The target was the plasmid stabilization system protein from Pseudomonadota.

Target sequence: MTRVRILEQAAEEAIEAAAWYECERPGLGAEFAQAIEAALDLLEEEIVPLTNLPGQAGREGAKRLVLSRFPYDIIVRQQPEELIVIAVAHHSRRPGYWRKRLRT

Starting nanobody, numbered sequentially along the chain: DVQLVESGGGLVQPGGSLRLSCAASGFTLSRYNTGWFRQAPGKEREFIGSILKYLGTAFYAVSEKGRFTISRDNSKNTLYLQMNSLRPEDTAVYYCAASSTVGSLGYETYWGQGTLVTVSS

The two are predicted to dock like this:
């Protein structure tokens, strides 16, 4: 098992997305939040695939988990003792908009 | 020792409000999915809602929409349930719980002893 932590900026992105989905349909925001939490539990168990990102982001330890039901990626930074979720990124966002978060 | 202790239950009239507390000791609540359940006489235990482990926000069973609010005070290691517009069918023993999900290893759930809420005129 590895410890999983989430940056405030990434948590805000997940909460904003959940709020948007809740406006689309009552209960859908809760489903989104639960999907995020379940994915992070699986990351803590080390039983889901993480994709190394290409280029400098990958060299700085960035990895990606694709969320299967929603058009979002969970971007993590690999550390010696933990994974840090640095972004909950909608597929339509510019690739790597979160790159500055790799240095925190 | 790990312990969850509920308090704040009692008798309340229909339409009234009540705030339940769940004090945790021996572990940090914010490291767990934490939530509230209830069990009415002769019924199965029912999920009310929980605060999410990583995101820290609450989600609720669809049936409890709008009347109940879950919050957590990390400095006091305490979970709260604010109940408004209470009805006789809300009469139950209310339990707090803390749990984690573990893939192939199973999971741990800690339960409190429960606190009785009676809604009656």

All structures and outcomes described here were predictions from a structural model, plausible but never verified by measurement.

The G103R variant, modelled in complex with the target, seemed to bind about as well as the starting design. In the binder's CDR3, Gly103 had only grazed the target's Glu45 and Ile47, and the arginine merely brushed Glu45. A positive charge near an acid can form a salt bridge, but none appeared here. The starting design remained the template, the best design so far and the base for the next edit.

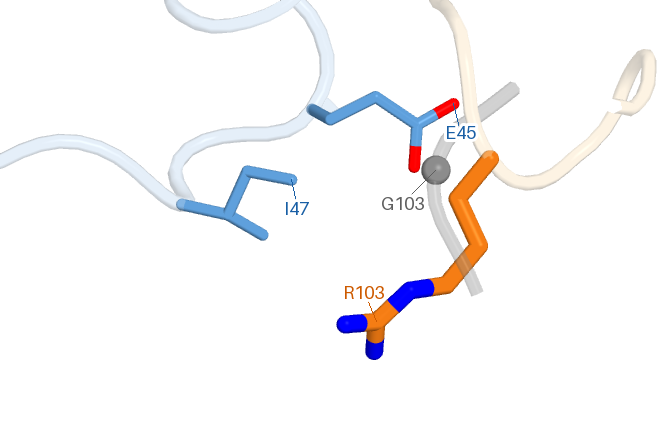
G103R beside target Glu45 and Ile47, with the old side chain in gray, the new one in orange and target residues in blue. The close-ups each come from a single predicted structure, whose polar contacts are dashed; the description keeps to bonds found in a majority of the models.

The T101R/G103Y variant looked like a better binder than the template in the predictions. Binder Thr101 had scarcely reached Asp41 and Glu45 on a target helix, whereas Arg101 lay against them and formed salt bridges with Asp41, Glu44 and Glu45. The binder's Tyr103 found no lasting contact. Elsewhere, binder Tyr54 gained packing against target Glu44, and binder Val102 gained a backbone hydrogen bond to target Asp41. A long, positive side chain reaching an acidic patch was the likeliest explanation, although neither edit was tested alone. Both entered the template.

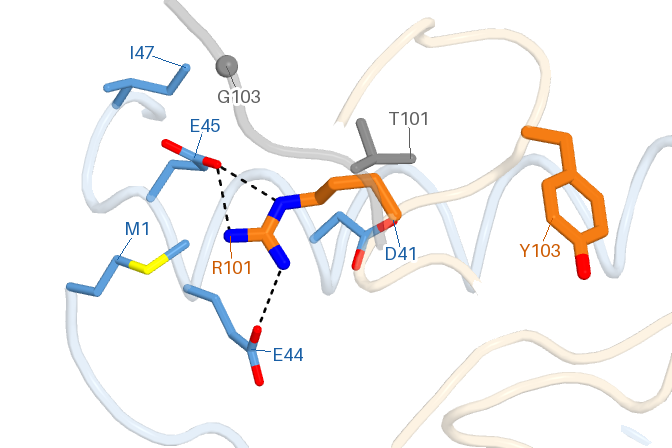
T101R/G103Y with target Met1, Asp41, Glu44, Glu45 and Ile47.

Swapped into the template, F59L boosted predicted binding and was kept. At this CDR2 position, phenylalanine and leucine alike rested on the target's helical Ala30 and Gln34. Leucine is smaller and may have fitted that surface more comfortably, but the contacts themselves did not explain the gain.

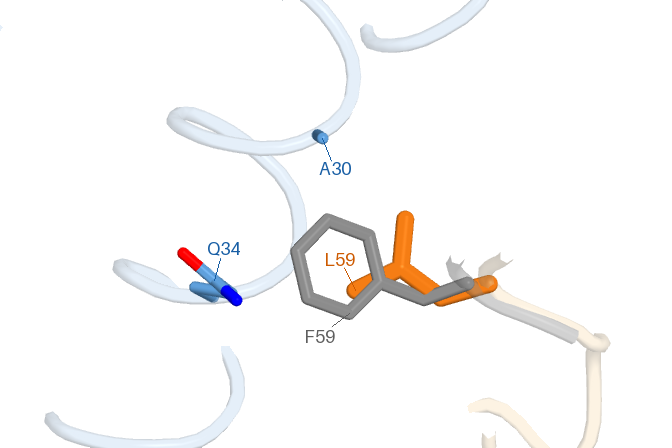
F59L next to target Ala30 and Gln34.

Computed affinity following Y54W stayed about level with that of the template, which was left unchanged. Tyr54, in the binder's CDR2, had packed against target Val4, Glu37, Leu40, Asp41 and Glu44. It had also hydrogen-bonded to Asp41, Glu44 and the backbone of Leu40, while its own backbone bonded to Glu37. Tryptophan kept most of the packing and the bonds to Glu37 and Asp41, but gave up the bonds to Leu40 and Glu44 and the packing against Asp41. A close approach of like charges, binder Arg31 and target Arg3, also disappeared. The broader ring may have made up for losing the tyrosine hydroxyl.

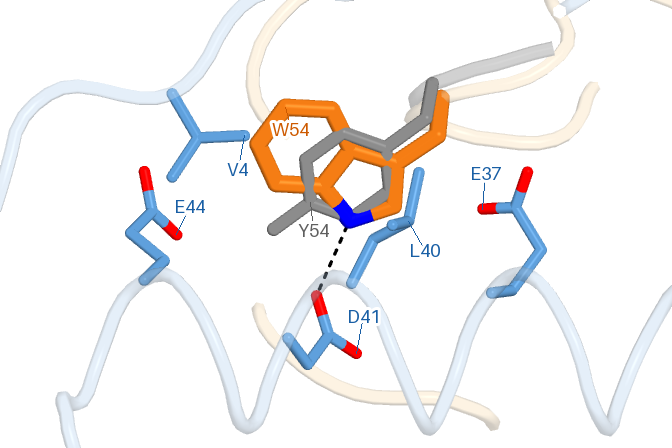
Y54W among target Val4, Glu37, Leu40, Asp41 and Glu44.

Applied to the template, L52G was predicted to be detrimental to binding and was dropped. Binder Leu52 had leaned on target Glu37, which glycine hardly reached. Binder Tyr54 also lost its packing against target Glu44, and new contacts from binder Leu55 to target Glu37 and binder Leu59 to target Ala33 did not compensate. Glycine removes a side chain and frees the backbone, so it probably cost both direct packing and some support for CDR2.

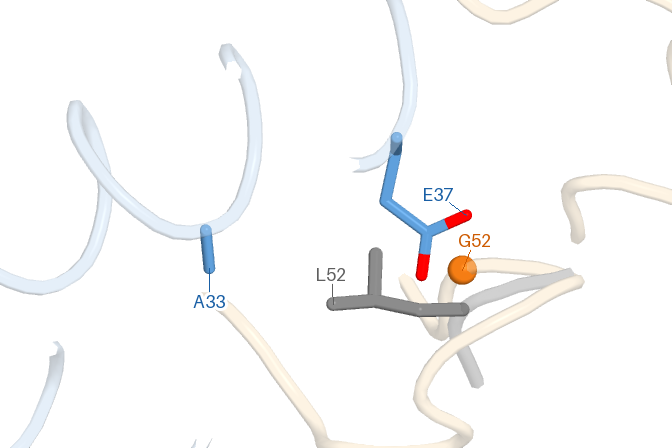
L52G with target Ala33 and Glu37.

For L55S, the predicted outcome was a large loss of affinity, and the template stood. Binder Leu55 had nestled against Ala11, Ala14, Ala33 and Ile36, a hydrophobic patch on the target's helices, while its backbone hydrogen-bonded to target Glu37. With serine, the binder could not be placed reliably on the target, so there were no new contacts to compare. A short, polar side chain is a poor cover for a nonpolar patch, which suggested that the leucine had served as an anchor.

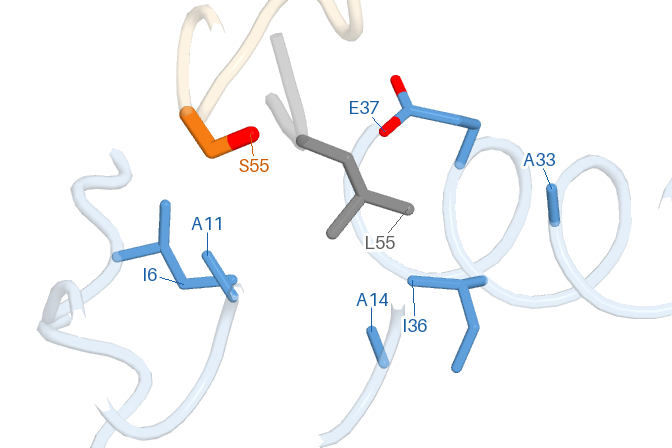
L55S with target Ile6, Ala11, Ala14, Ala33, Ile36 and Glu37.

Modelled with the target, the L55A/T57Q variant was seemingly a far weaker binder than the template and was discarded. It shortened the binder's Leu55 and replaced its Thr57, which had rested on target Ile15, with a longer polar residue. Again, no trustworthy binding geometry emerged. Alanine is nonpolar but probably too small to fill the leucine's place, a reading consistent with L55S. The glutamine could also have done harm, since the edits came together.

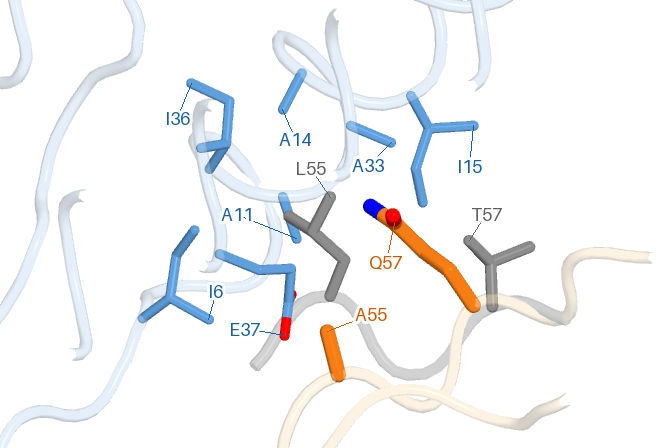
L55A/T57Q laid onto the template's pose, with target Ile6, Ala11, Ala14, Ile15, Ala33, Ile36 and Glu37.

The Y107G variant looked, as modelled, like a better binder than the template and replaced it. Neither tyrosine nor glycine at this CDR3 position made persistent contact with the target. The changes lay elsewhere: binder Leu105 now packed against target Leu42, while binder Arg101 stopped packing against target Glu45. Removing a bulky ring and adding backbone freedom may have let the loop settle differently, which is one way a residue can matter without touching the target.

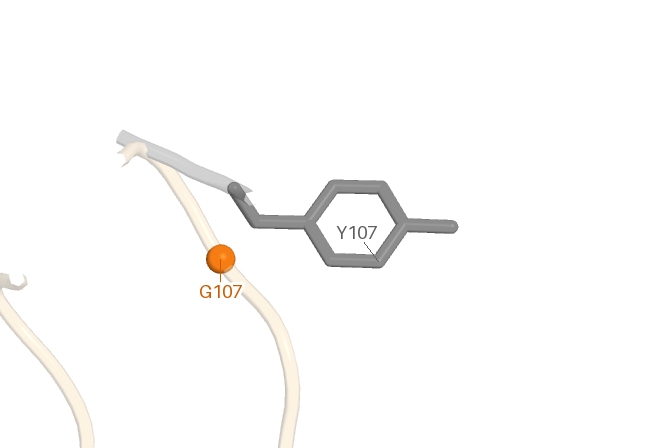
Y107G in the binder, with no target residue near enough to be drawn.

Introduced into this template, L59F impaired predicted binding, so leucine stayed. The edit restored the binder's original phenylalanine, which met target Ala30 and Gln34 just as leucine did. The contacts again offered no explanation, but the reversal agreed with the earlier comparison and showed that the preference for leucine had survived the latest change in CDR3.

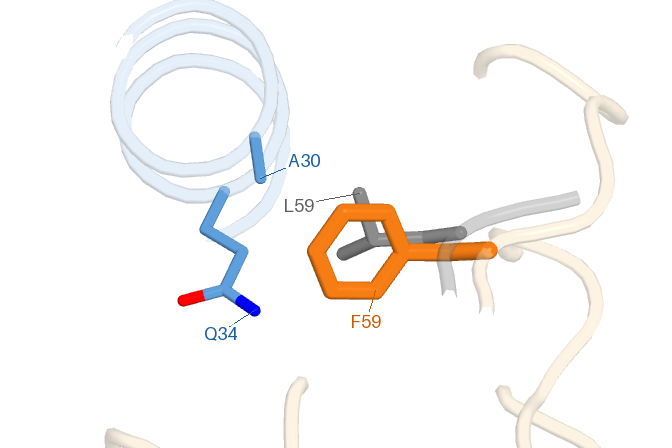
L59F next to target Ala30 and Gln34.

With the template as reference, predicted affinity after R31G was essentially maintained. Arg31, in the binder's CDR1, had sat near the target's Arg3, and glycine removed that pairing without making a stable contact of its own. Separating like charges can help, but flexible side chains screened by water may repel only weakly, as was perhaps the case here. The edit was not carried forward.

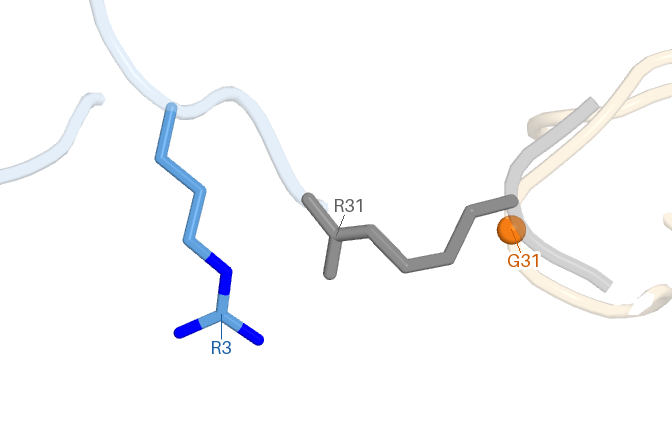
R31G near target Arg3.

K53R, applied to the template, was predicted to harm binding and was rejected. Like the binder's Lys53, arginine formed salt bridges with target Asp41 and Glu44 and a backbone hydrogen bond to target Glu37. However, binder Tyr54 lost its hydrogen bond to target Glu44, and binder Leu105 came away from target Leu42. The wider guanidinium group may have displaced its neighbours, so conserving the charge did not conserve the fit.

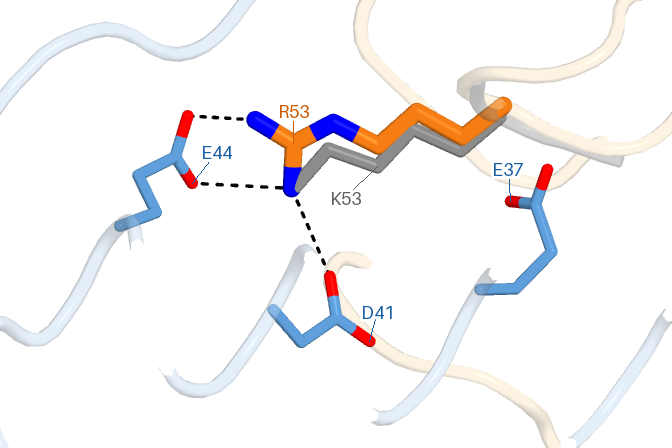
K53R with target Glu37, Asp41 and Glu44.

The prediction for V102K was a loss of affinity, and the template kept its valine. Binder Val102 had packed against target Glu37 and Ala38 and hydrogen-bonded through its backbone to target Asp41. Lysine lost these interactions and only skimmed Asp41, while the contact between binder Leu105 and target Leu42 also vanished. Despite the acids nearby, this position seemed to need compact, nonpolar packing more than another positive charge.

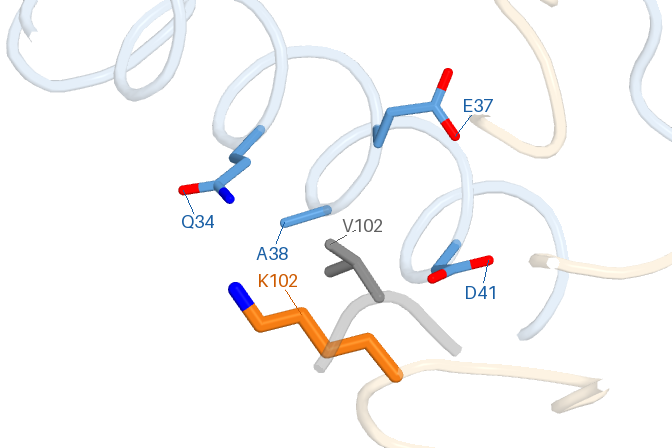
V102K with target Gln34, Glu37, Ala38 and Asp41.

The L52H/Y54K variant, modelled in complex with the target, appeared to be a much weaker binder than the template and was set aside. Binder Leu52 had packed against target Glu37, and binder Tyr54 had combined hydrogen bonding with packing that included the target's nonpolar Val4 and Leu40. The variant gave no dependable pose. Lysine could in principle pair with the nearby acids, but it lacks a ring's broad surface, and histidine is more polar than leucine. Either edit, or both, could have been responsible.

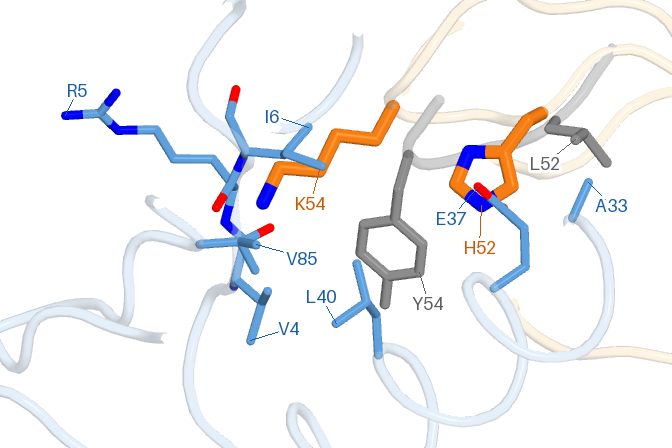
L52H/Y54K laid onto the template's pose, with target Val4, Arg5, Ile6, Ala33, Glu37, Leu40 and Val85.

In the predictions, the R31T variant looked like neither a better nor a worse binder than the template, and it was not adopted. Threonine removed the binder's positive charge near target Arg3 and formed no consistent contact. Together with R31G, this suggested that the position contributed little and that any repulsion there was mild.

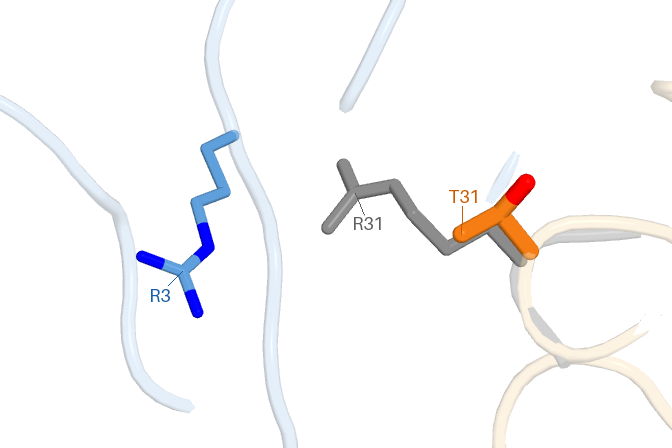
R31T near target Arg3.

Swapped into the template, L59W did not appreciably alter computed binding, so leucine was retained. Binder Leu59 had touched target Ala30 and Gln34, whereas tryptophan left Gln34 and spread across target Ala18, Glu22, Gly29, Ala30 and Ala33. Binder Leu52 also gained packing against target Ala33, as did binder Val102 against target Gln34. The wider footprint may have only just repaid the cost of accommodating a ring, a cost that phenylalanine had perhaps borne without reaching anything new.

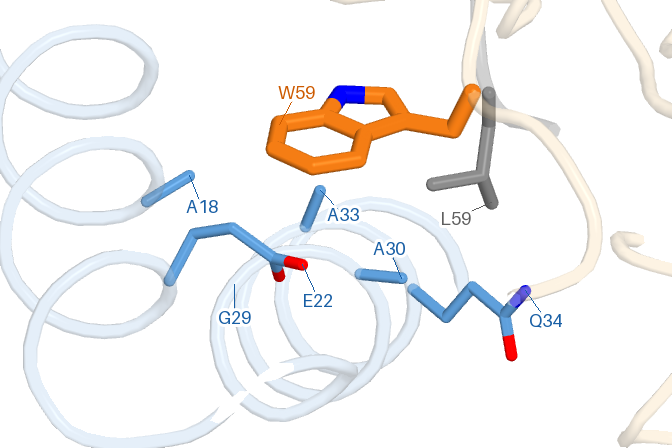
L59W with target Ala18, Glu22, Gly29, Ala30, Ala33 and Gln34.

Following Y54W, tried now on the template carrying Gly107, predicted affinity increased, and the edit was kept. As before, binder Trp54 packed against target Val4, Glu37, Leu40 and Glu44 and hydrogen-bonded to Glu37 and Asp41, while tyrosine's bonds to Leu40 and Glu44 were lost. Binder Arg31 again parted from target Arg3, though the neutral edits at position 31 argued against that as the cause. Only Y107G distinguished this template from the one on which Y54W had made no difference. An altered CDR3 may have suited the larger ring, but the contacts did not explain the differing outcomes, and variation between predictions could not be excluded.

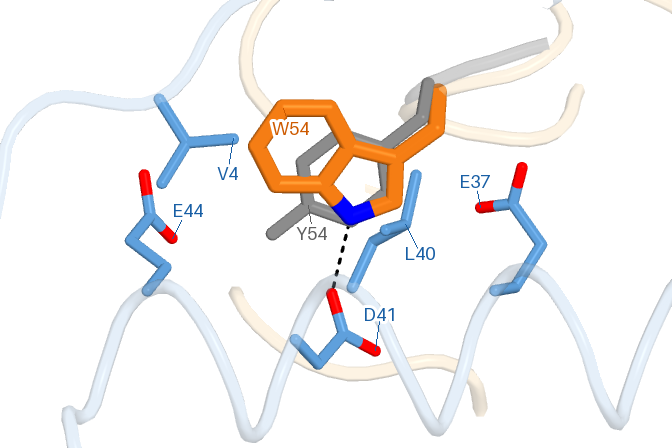
Y54W among target Val4, Glu37, Leu40, Asp41 and Glu44.

The best design overall carried Y54W/F59L/T101R/G103Y/Y107G. It was predicted to bind far better than the starting nanobody, and its interface was modelled with confidence.

Final sequence: DVQLVESGGGLVQPGGSLRLSCAASGFTLSRYNTGWFRQAPGKEREFIGSILKWLGTALYAVSEKGRFTISRDNSKNTLYLQMNSLRPEDTAVYYCAASSRVYSLGGETYWGQGTLVTVSS

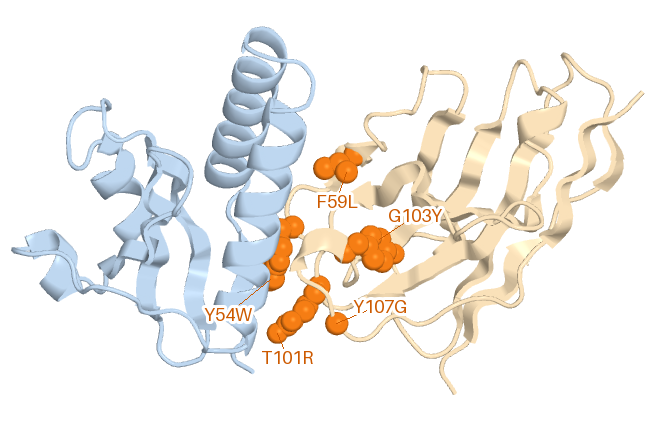
The whole final complex, with the target in pale blue, the binder in pale orange and side chains that differ from the start as orange spheres.

Taken together, the predictions favored a binder whose CDR2 covered the target's nonpolar surface while engaging the acidic helix beside it. That meant leucine at binder position 55 against target Ala11, Ala14, Ala33 and Ile36, an aromatic ring at 54 against target Val4 and Leu40, and lysine at 53 paired with target Asp41 and Glu44. Tryptophan was preferred at 54 once Gly107 was present. The backbone of binder residues 53 to 55 hydrogen-bonded to target Glu37, against which binder Leu52 also packed. Binder Thr57 covered target Ile15, and at binder position 59 leucine did better than phenylalanine and about as well as tryptophan.

In CDR3, the favored design had arginine at 101, introduced along with Tyr103, lying against target Asp41 and forming a salt bridge with target Glu45. It kept a compact valine at 102 and had glycine at 107, with binder Ser104 hydrogen-bonded to target Gln34 and binder Leu105 resting on target Ala38 and Leu42. The predictions were indifferent to the edits at binder position 31. They argued against shrinking the binder's Leu52 or Leu55, making its hydrophobic CDR2 contacts polar, replacing its Lys53 with arginine, or putting lysine at 102 simply because the target's surface was acidic.